A binder for this site on a HAD superfamily Cof-like phosphohydrolase faces a problem of mixed chemistry. The largely helical surface sets acidic side chains, which are costly to strip of water, beside nonpolar ones, which are favorable to bury.

Target sequence: MSDLPCPPTNAERLHEFHRAIGAATPERPTPPPPELLRLRQTLLDEESAEVRAEIDHLLARQAAGEALSAGDLAPLAHELADLLYVTYGALDQLGIDADAVFAEVHRANLSKASGPRRADGKQLKPEGWRPADVRGVIERLQHAPADD

The starting design is a 94-residue minibinder: SYRSPAEYPFLRVKKFFRTSLLLFFFSVNQYVSGVSEEEKRDLAAIIAAVEASRNMEELRAVLRRLQRFHRKYARSPVAGTVENIIKLVEAEMQ

Predicted complex (target, then binder):
Amino acid sequence: MSDLPCPPTNAERLHEFHRAIGAATPERPTPPPPELLRLRQTLLDEESAEVRAEIDHLLARQAAGEALSAGDLAPLAHELADLLYVTYGALDQLGIDADAVFAEVHRANLSKASGPRRADGKQLKPEGWRPADVRGVIERLQHAPADD
Amino acid sequence: SYRSPAEYPFLRVKKFFRTSLLLFFFSVNQYVSGVSEEEKRDLAAIIAAVEASRNMEELRAVLRRLQRFHRKYARSPVAGTVENIIKLVEAEMQ
């Protein structure tokens, strides 16, 4: 029985895209020049505004009494996917493995809900819980052996 | 009634064309040696023309301009990348 190949991650998809269009992508976390930060800011701002516009449109249709179908979500889903695309693209151009950073954030978010509940109902963090350590992820990525 | 930008081929193609060229141009300016100032100026002008385009016919004219750019700078260290961008934009158009 053969294993099926794993599908590429979104971080890998963005790396492929950047290579195809000749955009430089450092192999390791690399401080960017200001011009790159301004470019990535512009791309992020543009997609954020387009997501907002699609949400506003759906809200206006609902306020007018329209019952939305599943298909009516397509433009919002498209712009949300574009926002993911530029977000992964920003990390790729910083030389940061987006999957590694996302996994650490996810670990911290999910695990904080596993602690005890206080008498007033407040969910407490588990003993030994720590916030996301993205600096540590970046230091690990900085010193990782090269993969080939 | 409202139709999203993503449902308008012009807006979708314009965003793709501009974004691809902007990311490419940044890398050319920052990291690539052997690209003349004339080539960089011509590429910047093409990017400006994408930004100024108001309909699909104008975008097609800019694509033809990029194709002429590719031929003019056929020996550039980035000529292969320009060819890839042309193919990607052509596919996005149809």

All structures and binding effects here are computed rather than measured. Mutations are always in the binder, and each variant is compared with the parent sequence, the best design so far.

Problem. Is Leu22Ile a help, a hindrance or neither for binding?

Solution. Neither, by prediction. In the binder's first helix, leucine and isoleucine both rest against target Leu39. Moving the branch point preserves size and nonpolar character, which apparently suffices. The parent stays.

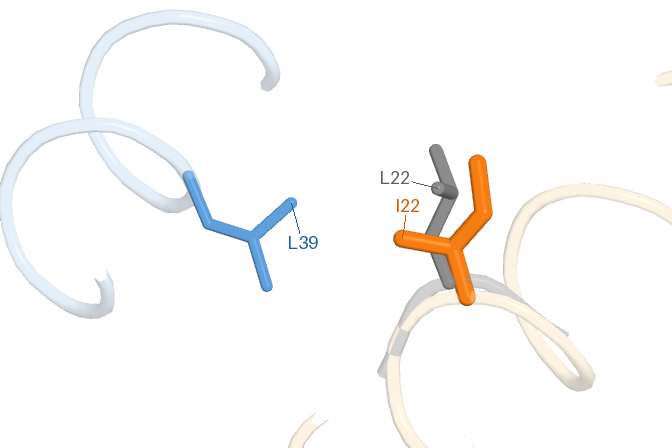
Leu22Ile beside target Leu39, with the old side chain gray, the new one orange and target residues blue. In every panel, a dashed line is a polar contact in that particular model; the description keeps to bonds found in a majority of the models.

Problem. A quick check on Phe26His: gain, loss or wash?

Solution. A predicted wash, so the parent stands. Phe26, in the first helix, lies against target Pro33, Glu35, Leu36 and Leu39. The smaller, more polar histidine keeps only Glu35 and Leu36, suggesting that the full reach of the phenyl ring is dispensable.

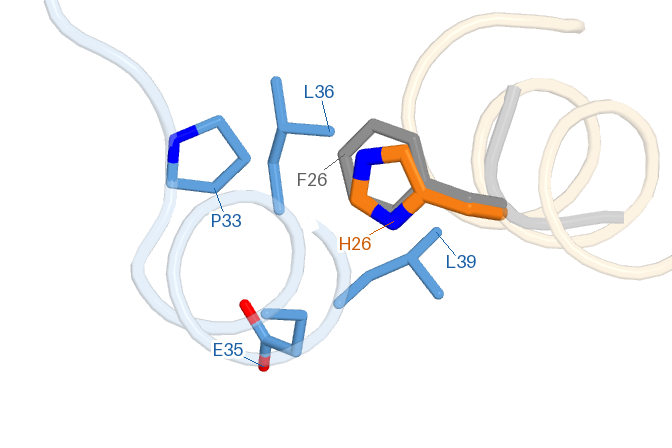
Phe26His with target Pro33, Glu35, Leu36 and Leu39.

Problem. Would you expect Leu23Ser + Phe24Ser to loosen the binder's hold?

Solution. Yes, the predicted hold is far looser, and the variant is dropped. In the parent's first helix, Leu23 nestles among target Ile21, Leu39 and Leu43, while Phe24 covers target Gly22. With serines, the binder cannot be placed reliably. Lost nonpolar burial is the likely cause, though the two mutations cannot be weighed separately here.

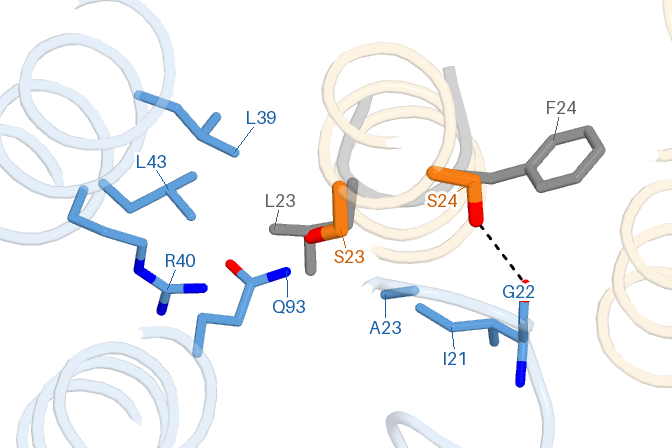
Leu23Ser + Phe24Ser, with target residues including Ile21, Gly22, Leu39 and Leu43.

Problem. Would the Ser4Met + Ala6Gln variant bind more weakly or more strongly than the parent?

Solution. Probably neither; the predictions are roughly equal. Ser4, in the binder's opening loop, touches target Pro75, and Ala6, in the first helix, touches target His78. Neither replacement finds a lasting partner, and binder Tyr2 loses its hydrogen bond to target Glu54. These contacts seem to contribute little, and the parent remains.

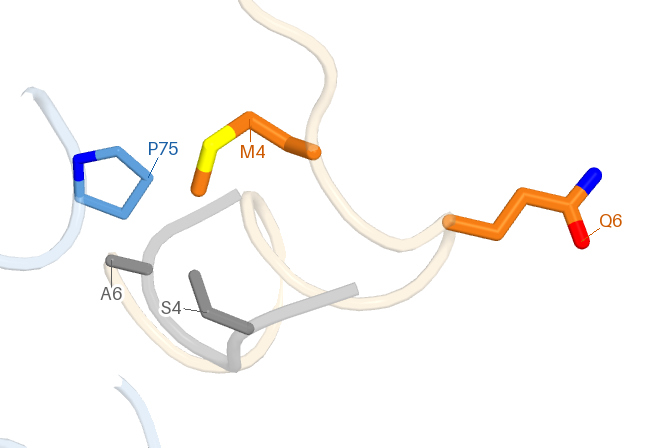
Ser4Met + Ala6Gln near target Pro75, with the old binder laid onto the new pose.

Problem. Is binding worse or better with Tyr2Phe?

Solution. Neither; predicted binding is about the same. Loop residue Tyr2 hydrogen-bonds to target Glu54 and leans on His57. Phenylalanine lacks the hydroxyl and holds no persistent contact, while binder Ser4 leaves target Pro75. An exposed hydrogen bond may be worth little when water can replace it. The mutation is not adopted.

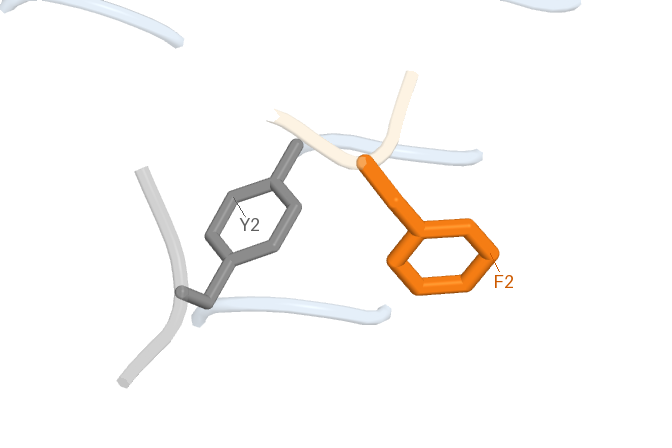
Tyr2Phe, with the old binder laid onto the new pose and no target residue close enough to draw.

Problem. What is your verdict on Gln30Phe: help, hindrance or neither?

Solution. Neither, in the prediction. Gln30, in the first helix, meets target Pro33. Phenylalanine keeps that contact and adds Glu35, and binder Ser27 gains a hydrogen bond to the backbone of target Gly22. Extra contacts need not bring a net benefit, and the parent is retained.

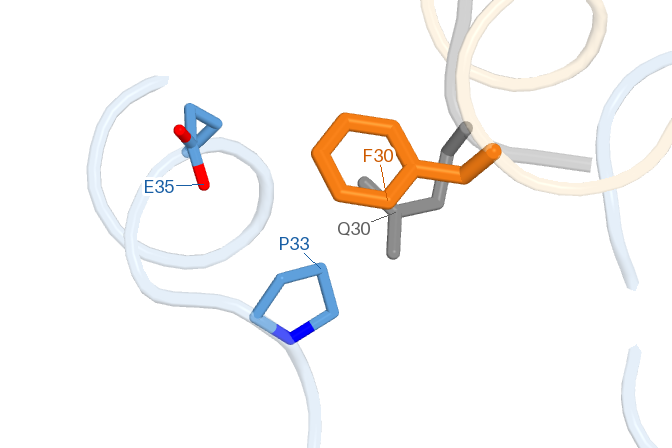
Gln30Phe with target Pro33 and Glu35.

Problem. Gain, loss or wash for Ala6His?

Solution. A computed wash, leaving the parent in place. Where alanine merely touches target His78, histidine packs against and hydrogen-bonds to both His78 and Glu79. However, binder Lys15 loses its salt bridge to that glutamate, so one polar interaction may simply replace another.

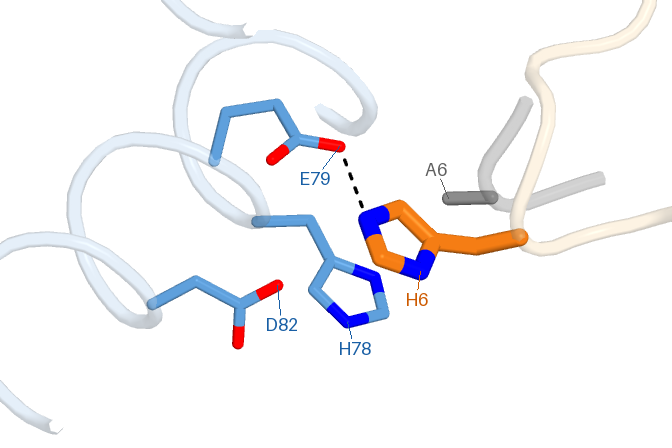
Ala6His with target His78, Glu79 and Asp82.

Problem. Should Leu22Val loosen the hold on the target?

Solution. No, the modelled hold is essentially unchanged. The shorter valine still reaches target Leu39, although binder Phe26 slips off target Pro33. Position 22 appears tolerant of different branched nonpolar residues. The parent keeps its leucine.

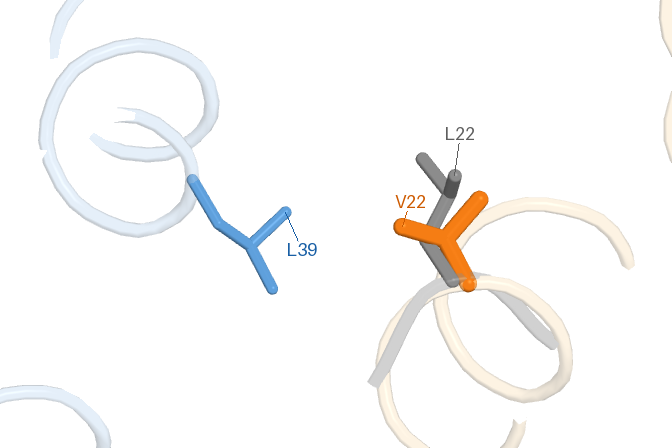
Leu22Val beside target Leu39.

Problem. Would the Leu23Ala variant bind more weakly or more strongly?

Solution. More weakly, the prediction says, so it is discarded. Leucine spans target Ile21, Leu39 and Leu43, whereas alanine leaves the binder without a dependable pose. Alanine suits helices well, which points to missing nonpolar bulk as the cause. This variant shows that position 23 matters even with binder Phe24 intact.

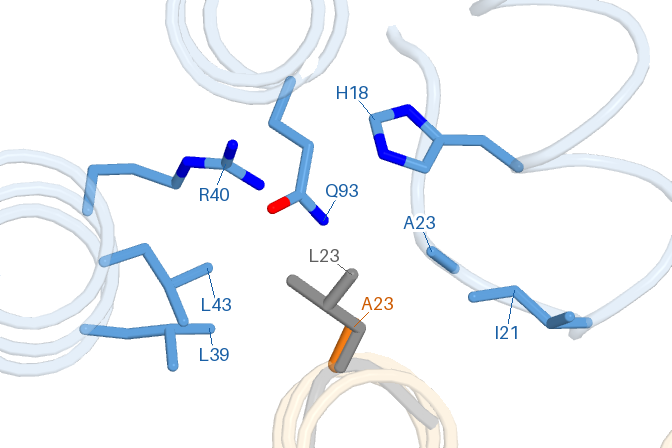
Leu23Ala, with target residues including Ile21, Leu39 and Leu43.

Problem. Does Tyr2Lys + Leu23Met make binding worse or better?

Solution. Worse, as computed, and the parent stays. Lysine keeps neither of tyrosine's contacts with target Glu54 and His57. Methionine holds target Ile21 but trades Leu39 and Leu43 for His18. Binder Ser4 leaves target Pro75, while binder Ser27 and Asn84 gain hydrogen bonds to the target backbone at Gly22 and Ala20, respectively. A poorer fit at position 23 would agree with the alanine result, but the lysine may share the blame.

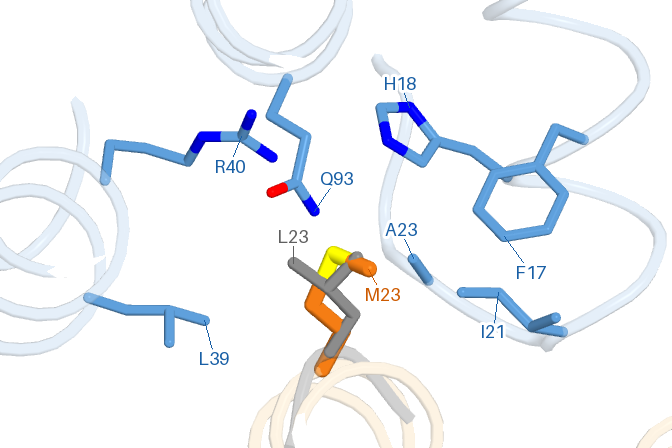
Leu23Met, with target residues including His18, Ile21 and Leu39.

Problem. Does Phe26Met help, hinder or do neither?

Solution. Neither, by prediction, and it is not kept. Flexible methionine preserves the packing on target Glu35, Leu36 and Leu39 but gives up Pro33. The hydrogen bond from binder Ser27 to target Gly22 appears again. An aromatic ring seems unnecessary here.

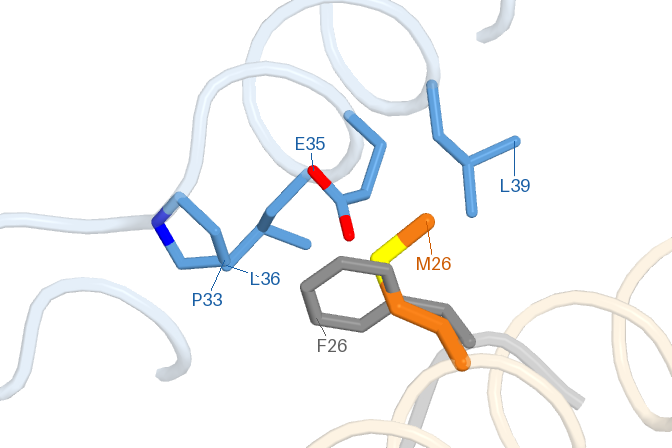
Phe26Met with target Pro33, Glu35, Leu36 and Leu39.

Problem. A quick check on Ala6Val: gain, loss or wash?

Solution. A predicted wash. Valine extends alanine's contact with target His78 to Glu79, and binder Ser4 gains a hydrogen bond to target Glu54. No replacement so far reveals a preference at position 6, so alanine stays.

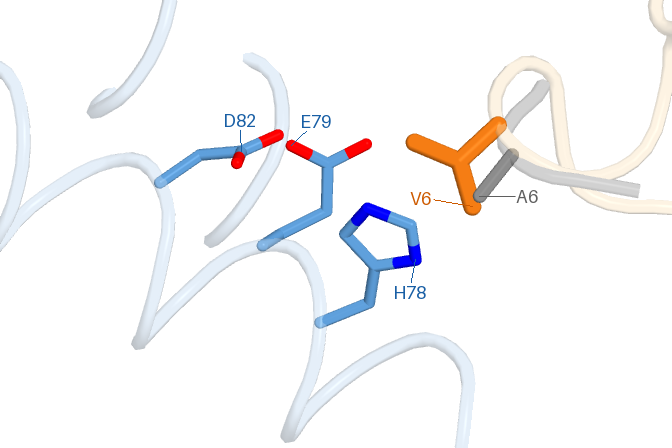
Ala6Val with target His78, Glu79 and Asp82.

Problem. Would you expect Phe26Leu to loosen the hold?

Solution. No, it is predicted to tighten it, and this variant becomes the parent sequence. Leucine keeps target Glu35 and Leu36 while releasing Pro33 and Leu39. Binder Ser27 and Asn84 gain backbone hydrogen bonds with target Gly22 and Ala20. Perhaps a compact, branched, nonpolar residue seats the helix better than histidine or methionine does. The contacts alone do not settle it, since the same bonds also form in the Tyr2Lys + Leu23Met variant.

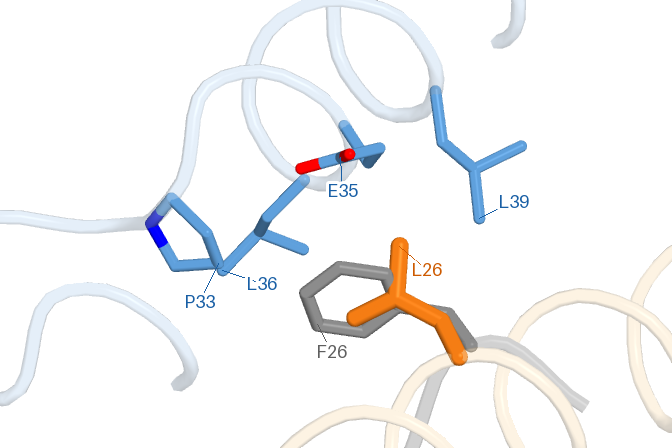
Phe26Leu with target Pro33, Glu35, Leu36 and Leu39.

Problem. Would the Tyr8Arg variant bind more weakly or more strongly than its parent?

Solution. More strongly, by prediction, and the mutation is carried forward. Tyr8, in the first helix, has no consistent target partner. Arginine forms a salt bridge with target Glu54 and lies against Pro75, although binder Ala6 leaves target His78. Its long, positively charged side chain plausibly turns an idle position into a match for the acidic surface.

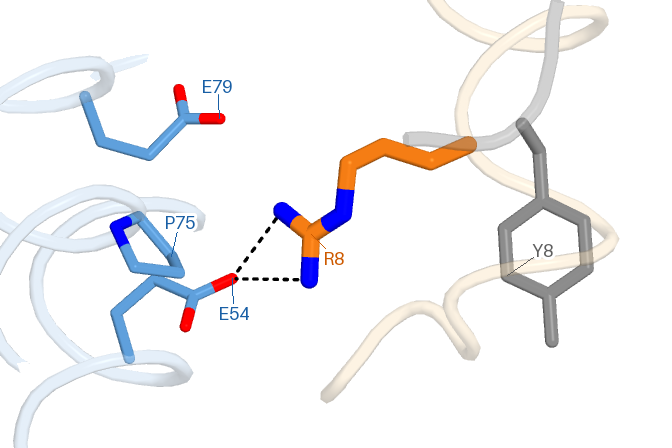
Tyr8Arg with target Glu54, Pro75 and Glu79.

Problem. Is binding worse or better with Lys15Gly?

Solution. Worse, in the computation, so lysine stays. From the first helix, Lys15 packs against target Glu47 and forms salt bridges with Glu47, Glu50 and Asp82. Glycine offers none of this. The loss probably reflects an acidic cluster left without its countercharge, though glycine may also destabilize the helix.

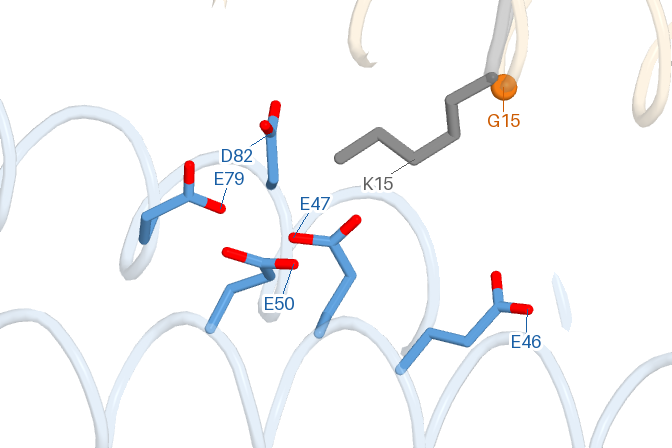
Lys15Gly with target Glu46, Glu47, Glu50, Glu79 and Asp82.

Problem. What is your verdict on Tyr2Phe + Thr19Ile: help, hindrance or neither?

Solution. A predicted help, and both mutations enter the parent sequence. Tyr2 now packs against target Glu54 and His57, and phenylalanine adds Ala53. In the first helix, isoleucine keeps threonine's contact with target Leu43, offering a more nonpolar partner. Binder Arg3 gains a salt bridge to target Glu54 and binder Leu26 reaches target Leu39, while binder Lys15 loses target Glu50. Tyr2Phe alone was neutral, but in a different parent, so the credit belongs to the pair.

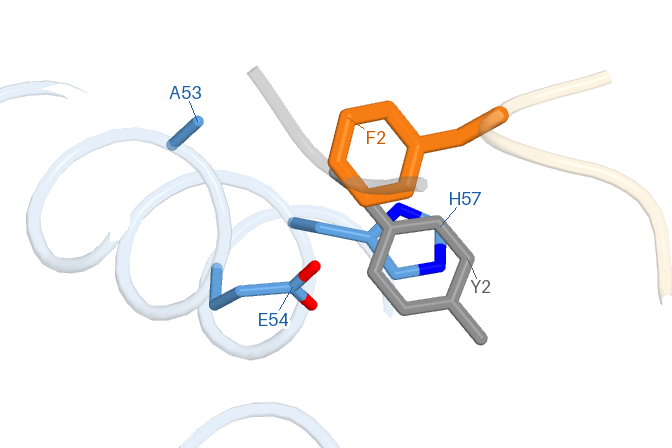
Tyr2Phe near target Ala53, Glu54 and His57, with the old binder laid onto the new pose.

Problem. Gain, loss or wash for Ile85Met?

Solution. A predicted loss, so isoleucine stays. In the binder's fourth helix, both residues touch target Ile21. Farther away, binder Phe2 leaves target Glu54, and binder Arg3 loses salt bridges to target Glu50 and Glu54. The more flexible methionine may shift how the binder sits, but the local contact does not explain the result.

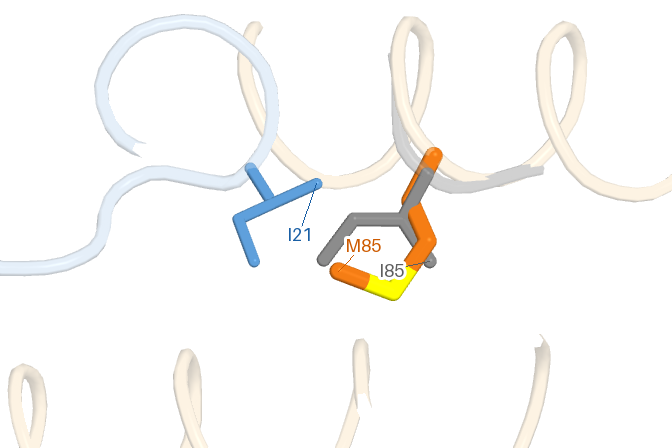
Ile85Met beside target Ile21.

The best design overall carries Tyr2Phe + Tyr8Arg + Thr19Ile + Phe26Leu. It is predicted to bind far better than the starting design, with a confidently modelled interface.

Final sequence: SFRSPAERPFLRVKKFFRISLLLFFLSVNQYVSGVSEEEKRDLAAIIAAVEASRNMEELRAVLRRLQRFHRKYARSPVAGTVENIIKLVEAEMQ

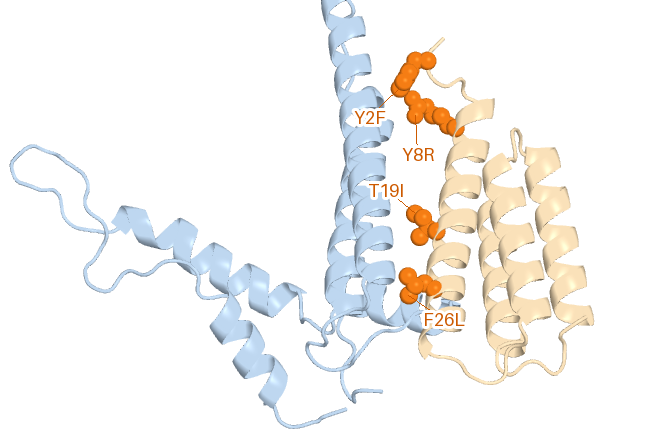
The final complex, with the target pale blue, the binder pale orange and side chains that differ from the start as orange spheres.

For this target, the predictions favor a helix that matches each region with its own chemistry. Against the nonpolar patch of target Ile21, Leu36, Leu39 and Leu43, they favor branched aliphatic residues: above all binder Leu23, with Leu26, Ile85 and, as part of a pair with Phe2, Ile19. Against the acidic region they favor long, positive side chains, with binder Lys15 addressing target Glu47, Glu79 and Asp82, and binder Arg8 reaching target Glu54. Binder Arg3 and Arg18 add salt bridges, though neither is tested by mutation.

Binder positions 4, 6, 22 and 30 tolerate the replacements tried without predicted benefit. The predictions argue against shrinking Leu23, stripping the side chain from Lys15, or assuming that methionine can stand in for a branched residue. They also discourage choosing a mutation merely because it adds contacts.